The site on the sulfurtransferase TusA, from Alphaproteobacteria, poses a problem of mixed chemistry. Nonpolar proline, leucine and valine side chains lie among acidic and basic ones, so a binder has to cover a greasy patch while accommodating the charges around it. Our binder is a nanobody of 119 residues.

Target sequence: MKYAVENKEIILDTSGTECPIPVLKARKLSQNLKDGCIVKVIATDPLAEVDFKHYCEQSQYIYLDCKKEKEKFIIRYKFKKKSS

Starting nanobody: QVKLEESGGGLVQAGRSLRLSCAASEHLSSINAMGWFRQAPGKERESVAVIIISSGVTSYADSVKGRFTISRDNAKKTLYLQMNSLKPEDTAVYYCAARRIYGGSKLSWGQGTQVTVSS

Modelled complex:
Amino acid sequence: MKYAVENKEIILDTSGTECPIPVLKARKLSQNLKDGCIVKVIATDPLAEVDFKHYCEQSQYIYLDCKKEKEKFIIRYKFKKKSS
Amino acid sequence: QVKLEESGGGLVQAGRSLRLSCAASEHLSSINAMGWFRQAPGKERESVAVIIISSGVTSYADSVKGRFTISRDNAKKTLYLQMNSLKPEDTAVYYCAARRIYGGSKLSWGQGTQVTVSS
Repeated sequence: MKYAVENKEIILDTSGTECPIPVLKARKLSQNLKDGCIVKVIATDPLAEVDFKHYCEQSQYIYLDCKKEKEKFIIRYKFKKKSS
Repeated sequence: QVKLEESGGGLVQAGRSLRLSCAASEHLSSINAMGWFRQAPGKERESVAVIIISSGVTSYADSVKGRFTISRDNAKKTLYLQMNSLKPEDTAVYYCAARRIYGGSKLSWGQGTQVTVSS
């Protein structure tokens, strides 16, 4: 799994991959995230935005936004650890 | 691959409405996501509206939010796009696309239907 940290955001680059790979990478990343961190997903899959909206809804994360920059989608969401 | 057939395109005046339909060759329960894309002359194909079939979660392009609505009718195996308050910049060929739950991640595409909005 490939990621980086910039300005307290976790960068997850999923460029060149298609469903289900981007969300699978995000799920694996979640194993190492701290509560409240922002994940910034870089994606080229045209369905990535709706896939991540769905993923956030299922996981009870906070979907923030998606921006299209040239040929890529930049999706941001806030990770939430489940309290138990 | 799922076969998709669009209909409902045409020439309309700005400010008017159109409803596009996309008939699928199989029941929507086998489909993970469906959506509408469009391509204007000289531009790249862009996403317009997409829906996750199982959950109903949707995503819309900023340029169409509040004007376009994606929906489906499972019994008719049909995806719809209600396009209200049409603008000349909505002129494009509109394509239906679908992604099956299993059997690979590639989108299946329809042949497209022309929408032309005159001022």

Numbering runs sequentially along each chain, without an antibody numbering scheme. Every structure and outcome here is a computed prediction, untested by experiment. Each step makes substitutions in the current lead, the best design so far, which at first is the starting nanobody.

## Step 1: R99H

The binder's Arg99, in CDR3, lies against the target's Cys19 and Leu47 and forms a salt bridge with its Asp51. R99H is predicted to make the nanobody bind worse. No reliable binding geometry emerges. Histidine is shorter and mostly uncharged, so it probably cannot replace the salt bridge.

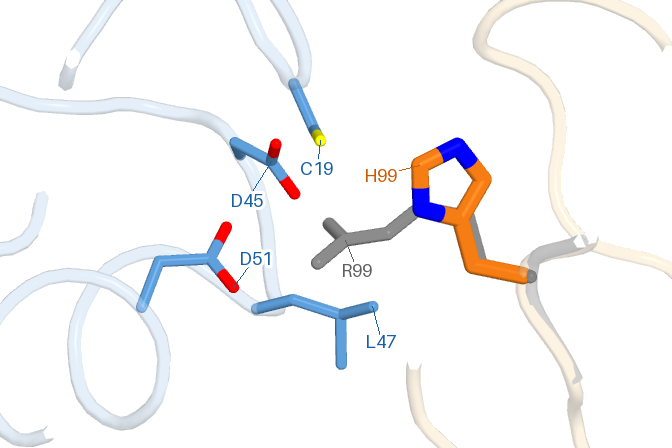
R99H overlaid on the lead's pose near target Cys19, Asp45, Leu47 and Asp51, with the old side chain gray, the new one orange and target residues blue. These views use one predicted model apiece and draw its polar contacts as dashes; the discussion ignores those that don't recur across predictions.

## Step 2: R99L

R99L puts a purely nonpolar side chain in place of the same arginine, with its packing and its salt bridge. This destabilizes the modelled complex, and the binder's placement becomes uncertain. Leucine could suit the target's Leu47, but offers its Asp51 nothing, which suggests that packing alone is insufficient here.

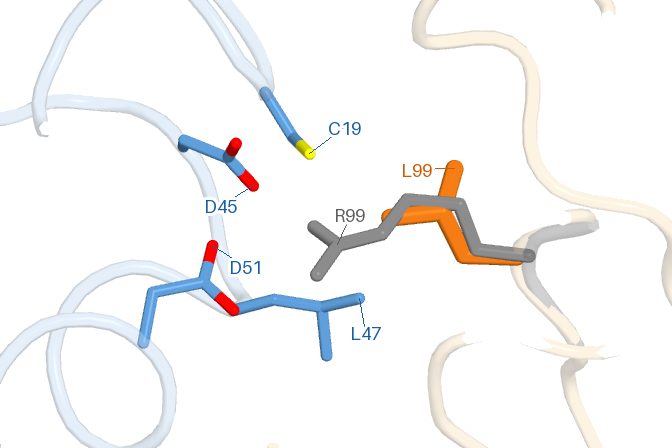
R99L overlaid on the lead's pose near target Cys19, Asp45, Leu47 and Asp51.

## Step 3: S55H, S105G, L107D

In CDR2, Ser55 hydrogen-bonds to the target's His54. In CDR3, Ser105 hydrogen-bonds to the target's Glu18 and Cys19 backbone, and Leu107 rests on its Leu47. Following S55H, S105G and L107D, the target is expected to be bound worse than by the current lead. The pose is unresolved. Removing hydroxyls and putting a charge beside leucine could each be costly, but their effects cannot be separated.

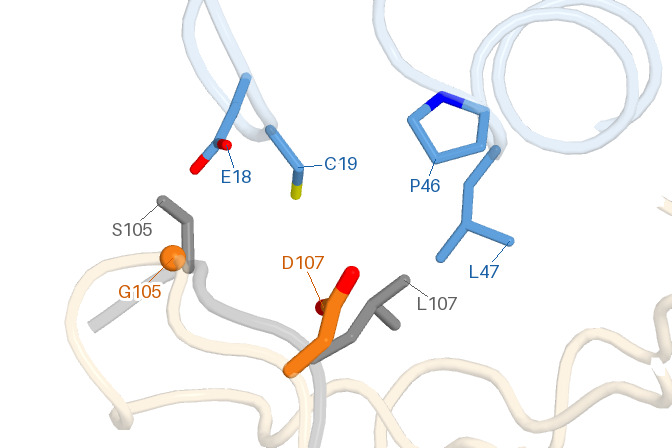
S105G and L107D overlaid on the lead's pose near target Glu18, Cys19, Pro46 and Leu47.

## Step 4: I52P

Ile52, in CDR2, packs against the target's Val50 and His54, both helical residues. I52P yields a looser predicted binder, with no dependable pose. Proline restricts the backbone and removes its amide hydrogen, so it may distort CDR2.

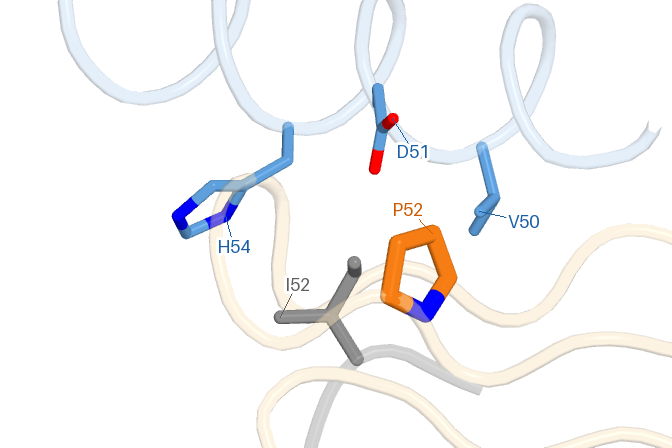
I52P overlaid on the lead's pose near target Val50, Asp51 and His54.

## Step 5: S54D, V57I, L107Y

The binder's Ser54 only grazes the target's His54, Val57 leans on the target's Lys53 and His54, and Leu107 meets its Leu47. Together, S54D, V57I and L107Y reduce predicted binding. The new contacts cannot be read reliably. Added bulk or added charge might be responsible.

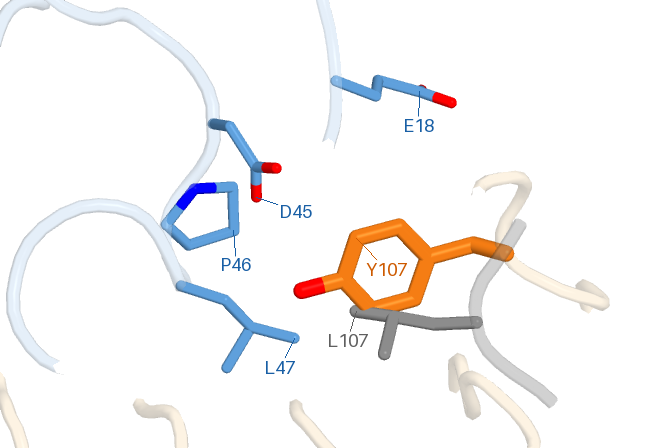
L107Y with target Glu18, Asp45, Pro46 and Leu47.

## Step 6: V50F, T58F, R99W

The binder's Val50 packs on the target's Leu47 and Val50, Thr58 brushes the target's Val50 and Lys53, and Arg99 pairs with its Asp51. With V50F, T58F and R99W, the binder is predicted to underperform the current lead and has no settled orientation. The rings may crowd the interface, though losing arginine could be explanation enough.

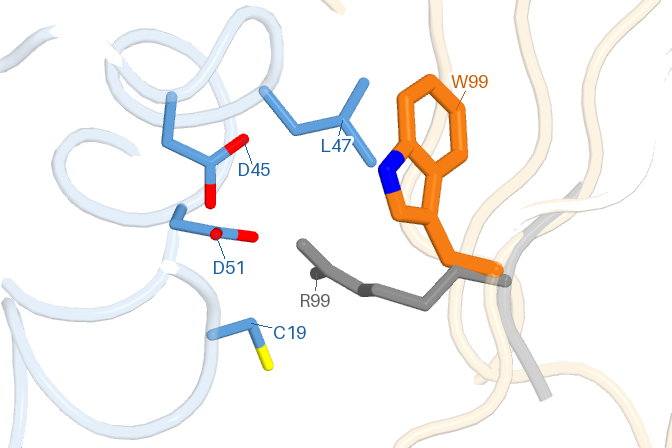
R99W overlaid on the lead's pose near target Cys19, Asp45, Leu47 and Asp51.

## Step 7: I52V, T58P, R99I

These substitutions alter Ile52, against the target's Val50 and His54, the lightly engaged Thr58, and the salt-bridging Arg99. I52V, T58P and R99I make the nanobody bind worse in the prediction, leaving its position in doubt. The missing positive charge is again a suspect, but this combination says little about valine or proline individually.

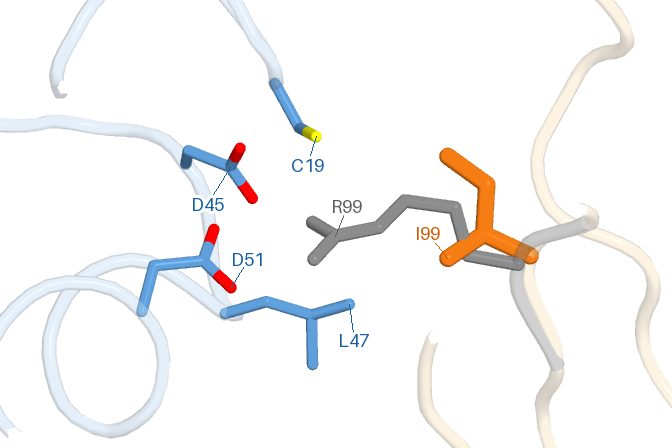
R99I overlaid on the lead's pose near target Cys19, Asp45, Leu47 and Asp51.

## Step 8: I52R

I52R puts a long, charged side chain where isoleucine touches the target's Val50 and His54. It destabilizes the computed complex, and no trustworthy pose results. Although the target's Asp51 is nearby, arginine may simply need too much room.

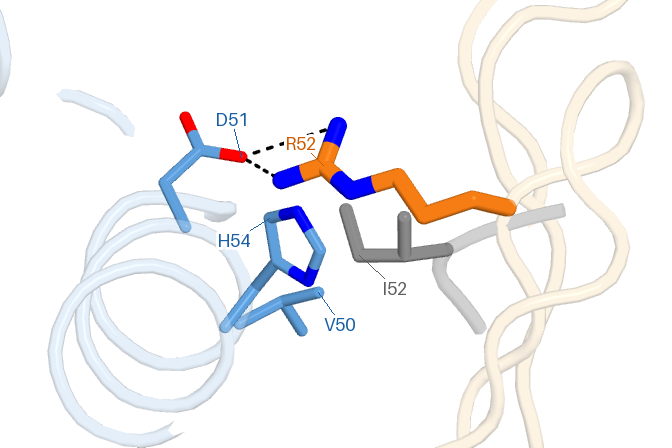
I52R with target Val50, Asp51 and His54.

## Step 9: I52A

I52A trims that isoleucine, which meets the target's Val50 and His54, to a methyl group. The target is now predicted to be bound better than by the current lead, and I52A is carried forward.

Ala52 keeps only the contact with the target's Val50. The binder's Ala33 gains packing on the target's Leu47, its Val50 on target Glu49, and its Val57 on target Val50. Meanwhile, Ser55 loses its hydrogen bond to target His54, and Ser59 its packing on target Val50. A small residue, free of proline's constraint, probably lets neighbouring positions settle closer.

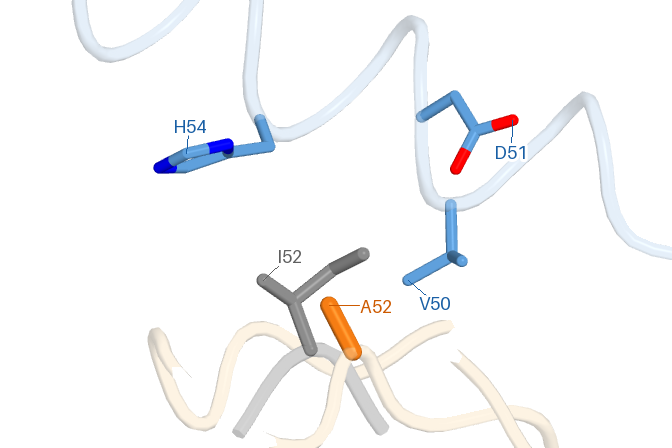
I52A with target Val50, Asp51 and His54.

## Step 10: N32Y

Asn32, in CDR1, makes only glancing contact with the target's Cys19. N32Y yields a looser binder in the model, without a well-defined pose. The ring may not fit, but so faint an original contact explains little.

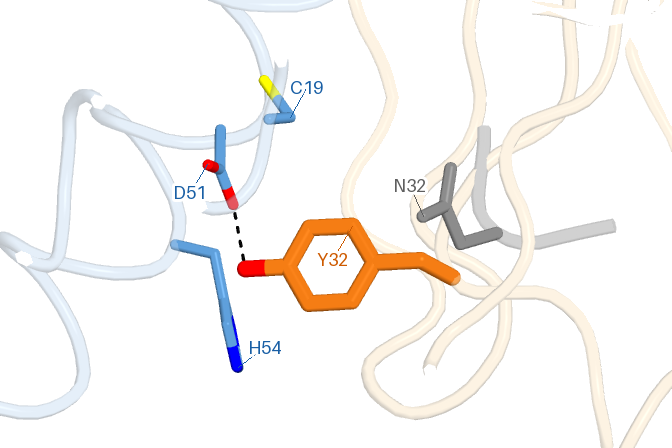
N32Y with target Cys19, Asp51 and His54.

## Step 11: S105D

In the current lead, Ser105 packs against the target's Glu18. S105D sharply reduces predicted binding, and the arrangement of the chains becomes unclear. Repulsion between neighbouring carboxylates is the likely cause.

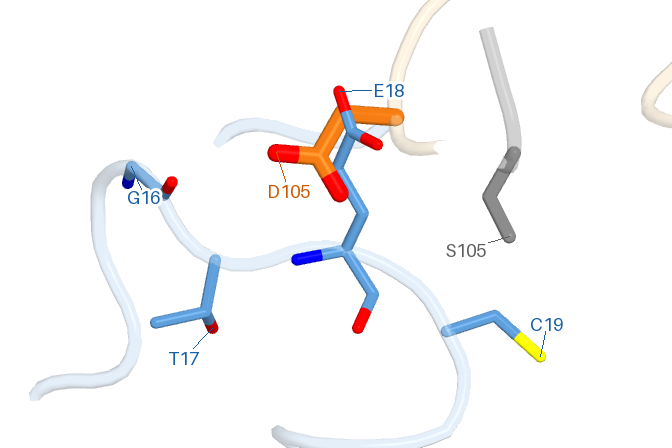
S105D overlaid on the lead's pose near target Gly16, Thr17, Glu18 and Cys19.

## Step 12: A33F, V50F, I51Y

Ala33 sits against the target's Leu47, the binder's Val50 covers target Leu47, Glu49 and Val50, and Ile51 skims target Val50. With A33F, V50F and I51Y, the binder is expected to underperform the current lead by a wide margin. It finds no convincing pose. Closely packed surfaces probably lack space for these rings, though no single one can be blamed.

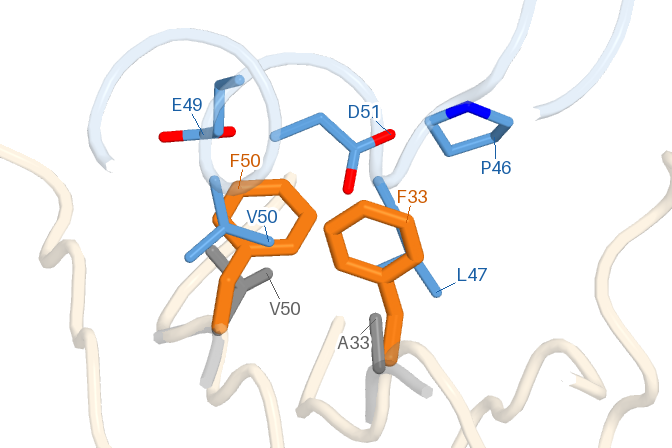
V50F and A33F overlaid on the lead's pose near target Pro46, Leu47, Glu49, Val50 and Asp51.

## Step 13: K106R

Lys106, in CDR3, scarcely reaches the target's Glu18. K106R is predicted to make the nanobody bind far better, and it joins the lead.

Arg106 forms a salt bridge with the target's Glu18 and a hydrogen bond to its Cys19 backbone. The charge is unchanged, so the gain probably comes from the guanidinium group, whose reach and multiple donors can serve both partners. This appears to outweigh the lost packing of Val57 on target Val50 and of Leu107 on target Leu47.

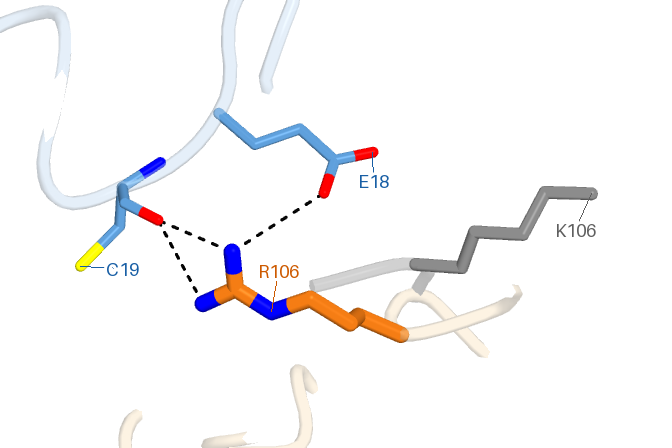
K106R with target Glu18 and Cys19.

## Step 14: S59D

Ser59, in CDR2, touches and hydrogen-bonds to the target's Glu49. S59D strongly destabilizes the modelled complex, leaving no credible pose. Aspartate replaces a hydrogen-bond donor with a negative charge that probably repels the glutamate.

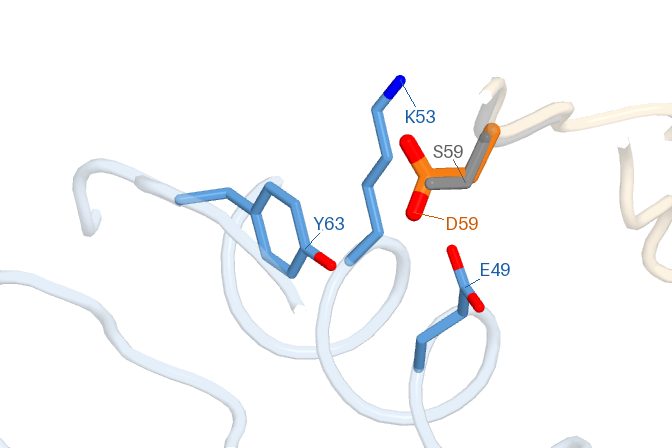
S59D overlaid on the lead's pose near target Glu49, Lys53 and Tyr63.

## Step 15: N32D, A52G, A97I

Asn32 grazes the target's Cys19, Ala52 packs on its Val50, and Ala97, in CDR3, has no consistent target contact. Following N32D, A52G and A97I, the target is expected to be bound better than by the current lead. All three are kept.

Ile97 packs on the target's Pro46 and Leu47, while Asp32 and Gly52 hardly touch the target. Val57 regains target Val50, and framework Phe37 loses target Leu47. Fuller coverage of the nonpolar patch by isoleucine is a plausible reason, but its contribution is not isolated.

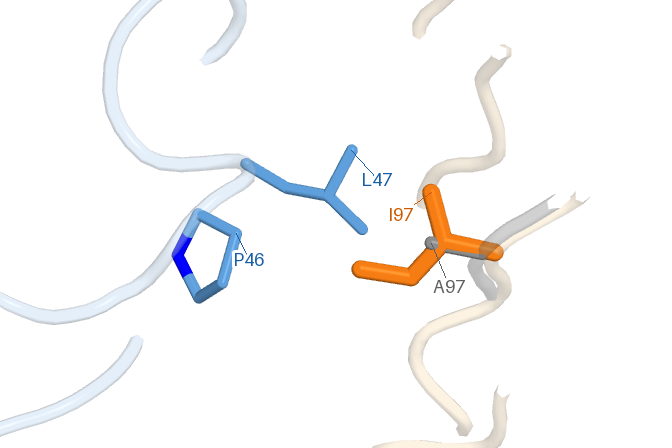
A97I with target Pro46 and Leu47.

## Step 16: A33Y, I97A, R106K

Ala33 contacts the target's Leu47, Ile97 covers its Pro46 and Leu47, and Arg106 engages its Glu18 and Cys19. A33Y, I97A and R106K yield a far looser predicted binder, whose pose is uncertain. Reverting to lysine undoes the large gain of step 13, and lost packing or crowding by tyrosine may add to the cost.

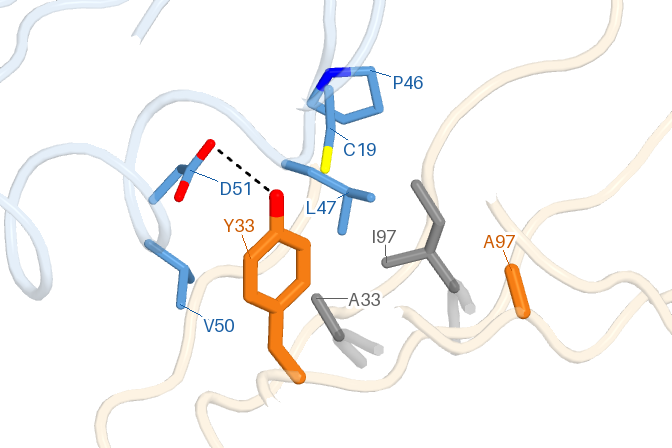
A33Y and I97A with target Cys19, Pro46, Leu47, Val50 and Asp51.

## Step 17: A98V

Ala98, in CDR3, is in marginal contact with the target's Leu47. A98V leaves predicted binding about as it was and is not adopted. Valine's contact is just as faint, suggesting that the extra carbons add no useful packing.

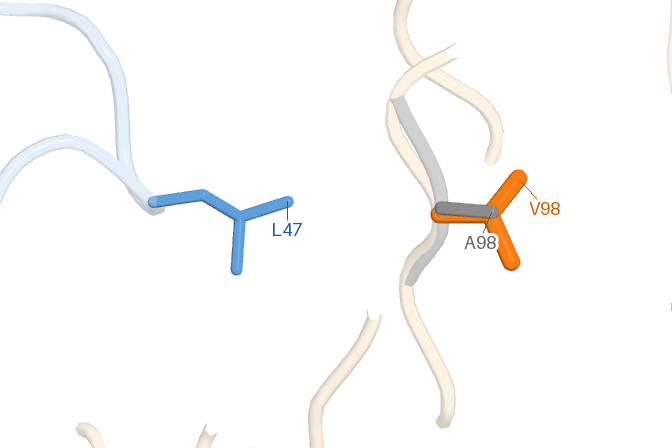
A98V with target Leu47.

## What the predictions favor

The best design is the lead from step 15, carrying N32D, I52G, A97I and K106R relative to the start. It is predicted to bind far better than the starting nanobody, and its interface is modelled with confidence.

Final nanobody: QVKLEESGGGLVQAGRSLRLSCAASEHLSSIDAMGWFRQAPGKERESVAVIGISSGVTSYADSVKGRFTISRDNAKKTLYLQMNSLKPEDTAVYYCIARRIYGGSRLSWGQGTQVTVSS

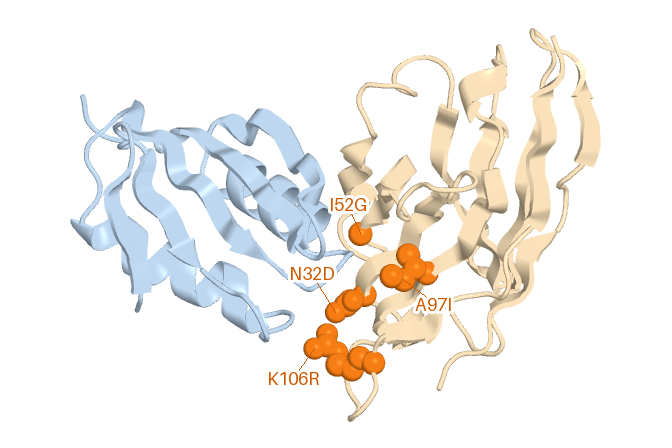
The final complex, with the target pale blue, the binder pale orange and side chains that differ from the start as orange spheres.

The predictions favor a compact nonpolar centre. The binder's Ala33, Val50 and Ile97 cover the target's Leu47, while Ile97, Phe37, Leu107 and Trp109 surround its Pro46. The binder's Val57 lies along the target helix, and position 52 does best with alanine or, as tested in combination, glycine.

Around this centre, the predictions favor donors and positive charges facing the target's acids. Arg99 pairs with target Asp45 and Asp51, Arg106 engages target Glu18 and the Cys19 backbone, and Ser59 and framework Ser47 hydrogen-bond to target Glu49. Framework Glu44 adds a salt bridge to target Lys68.

They argue against replacing either arginine, against aspartate at binder positions 59 and 105, against proline or arginine at 52, and against tyrosine at 32. Aromatic rings at binder positions 33 and 50 also look unfavorable, though that evidence comes only from combined substitutions.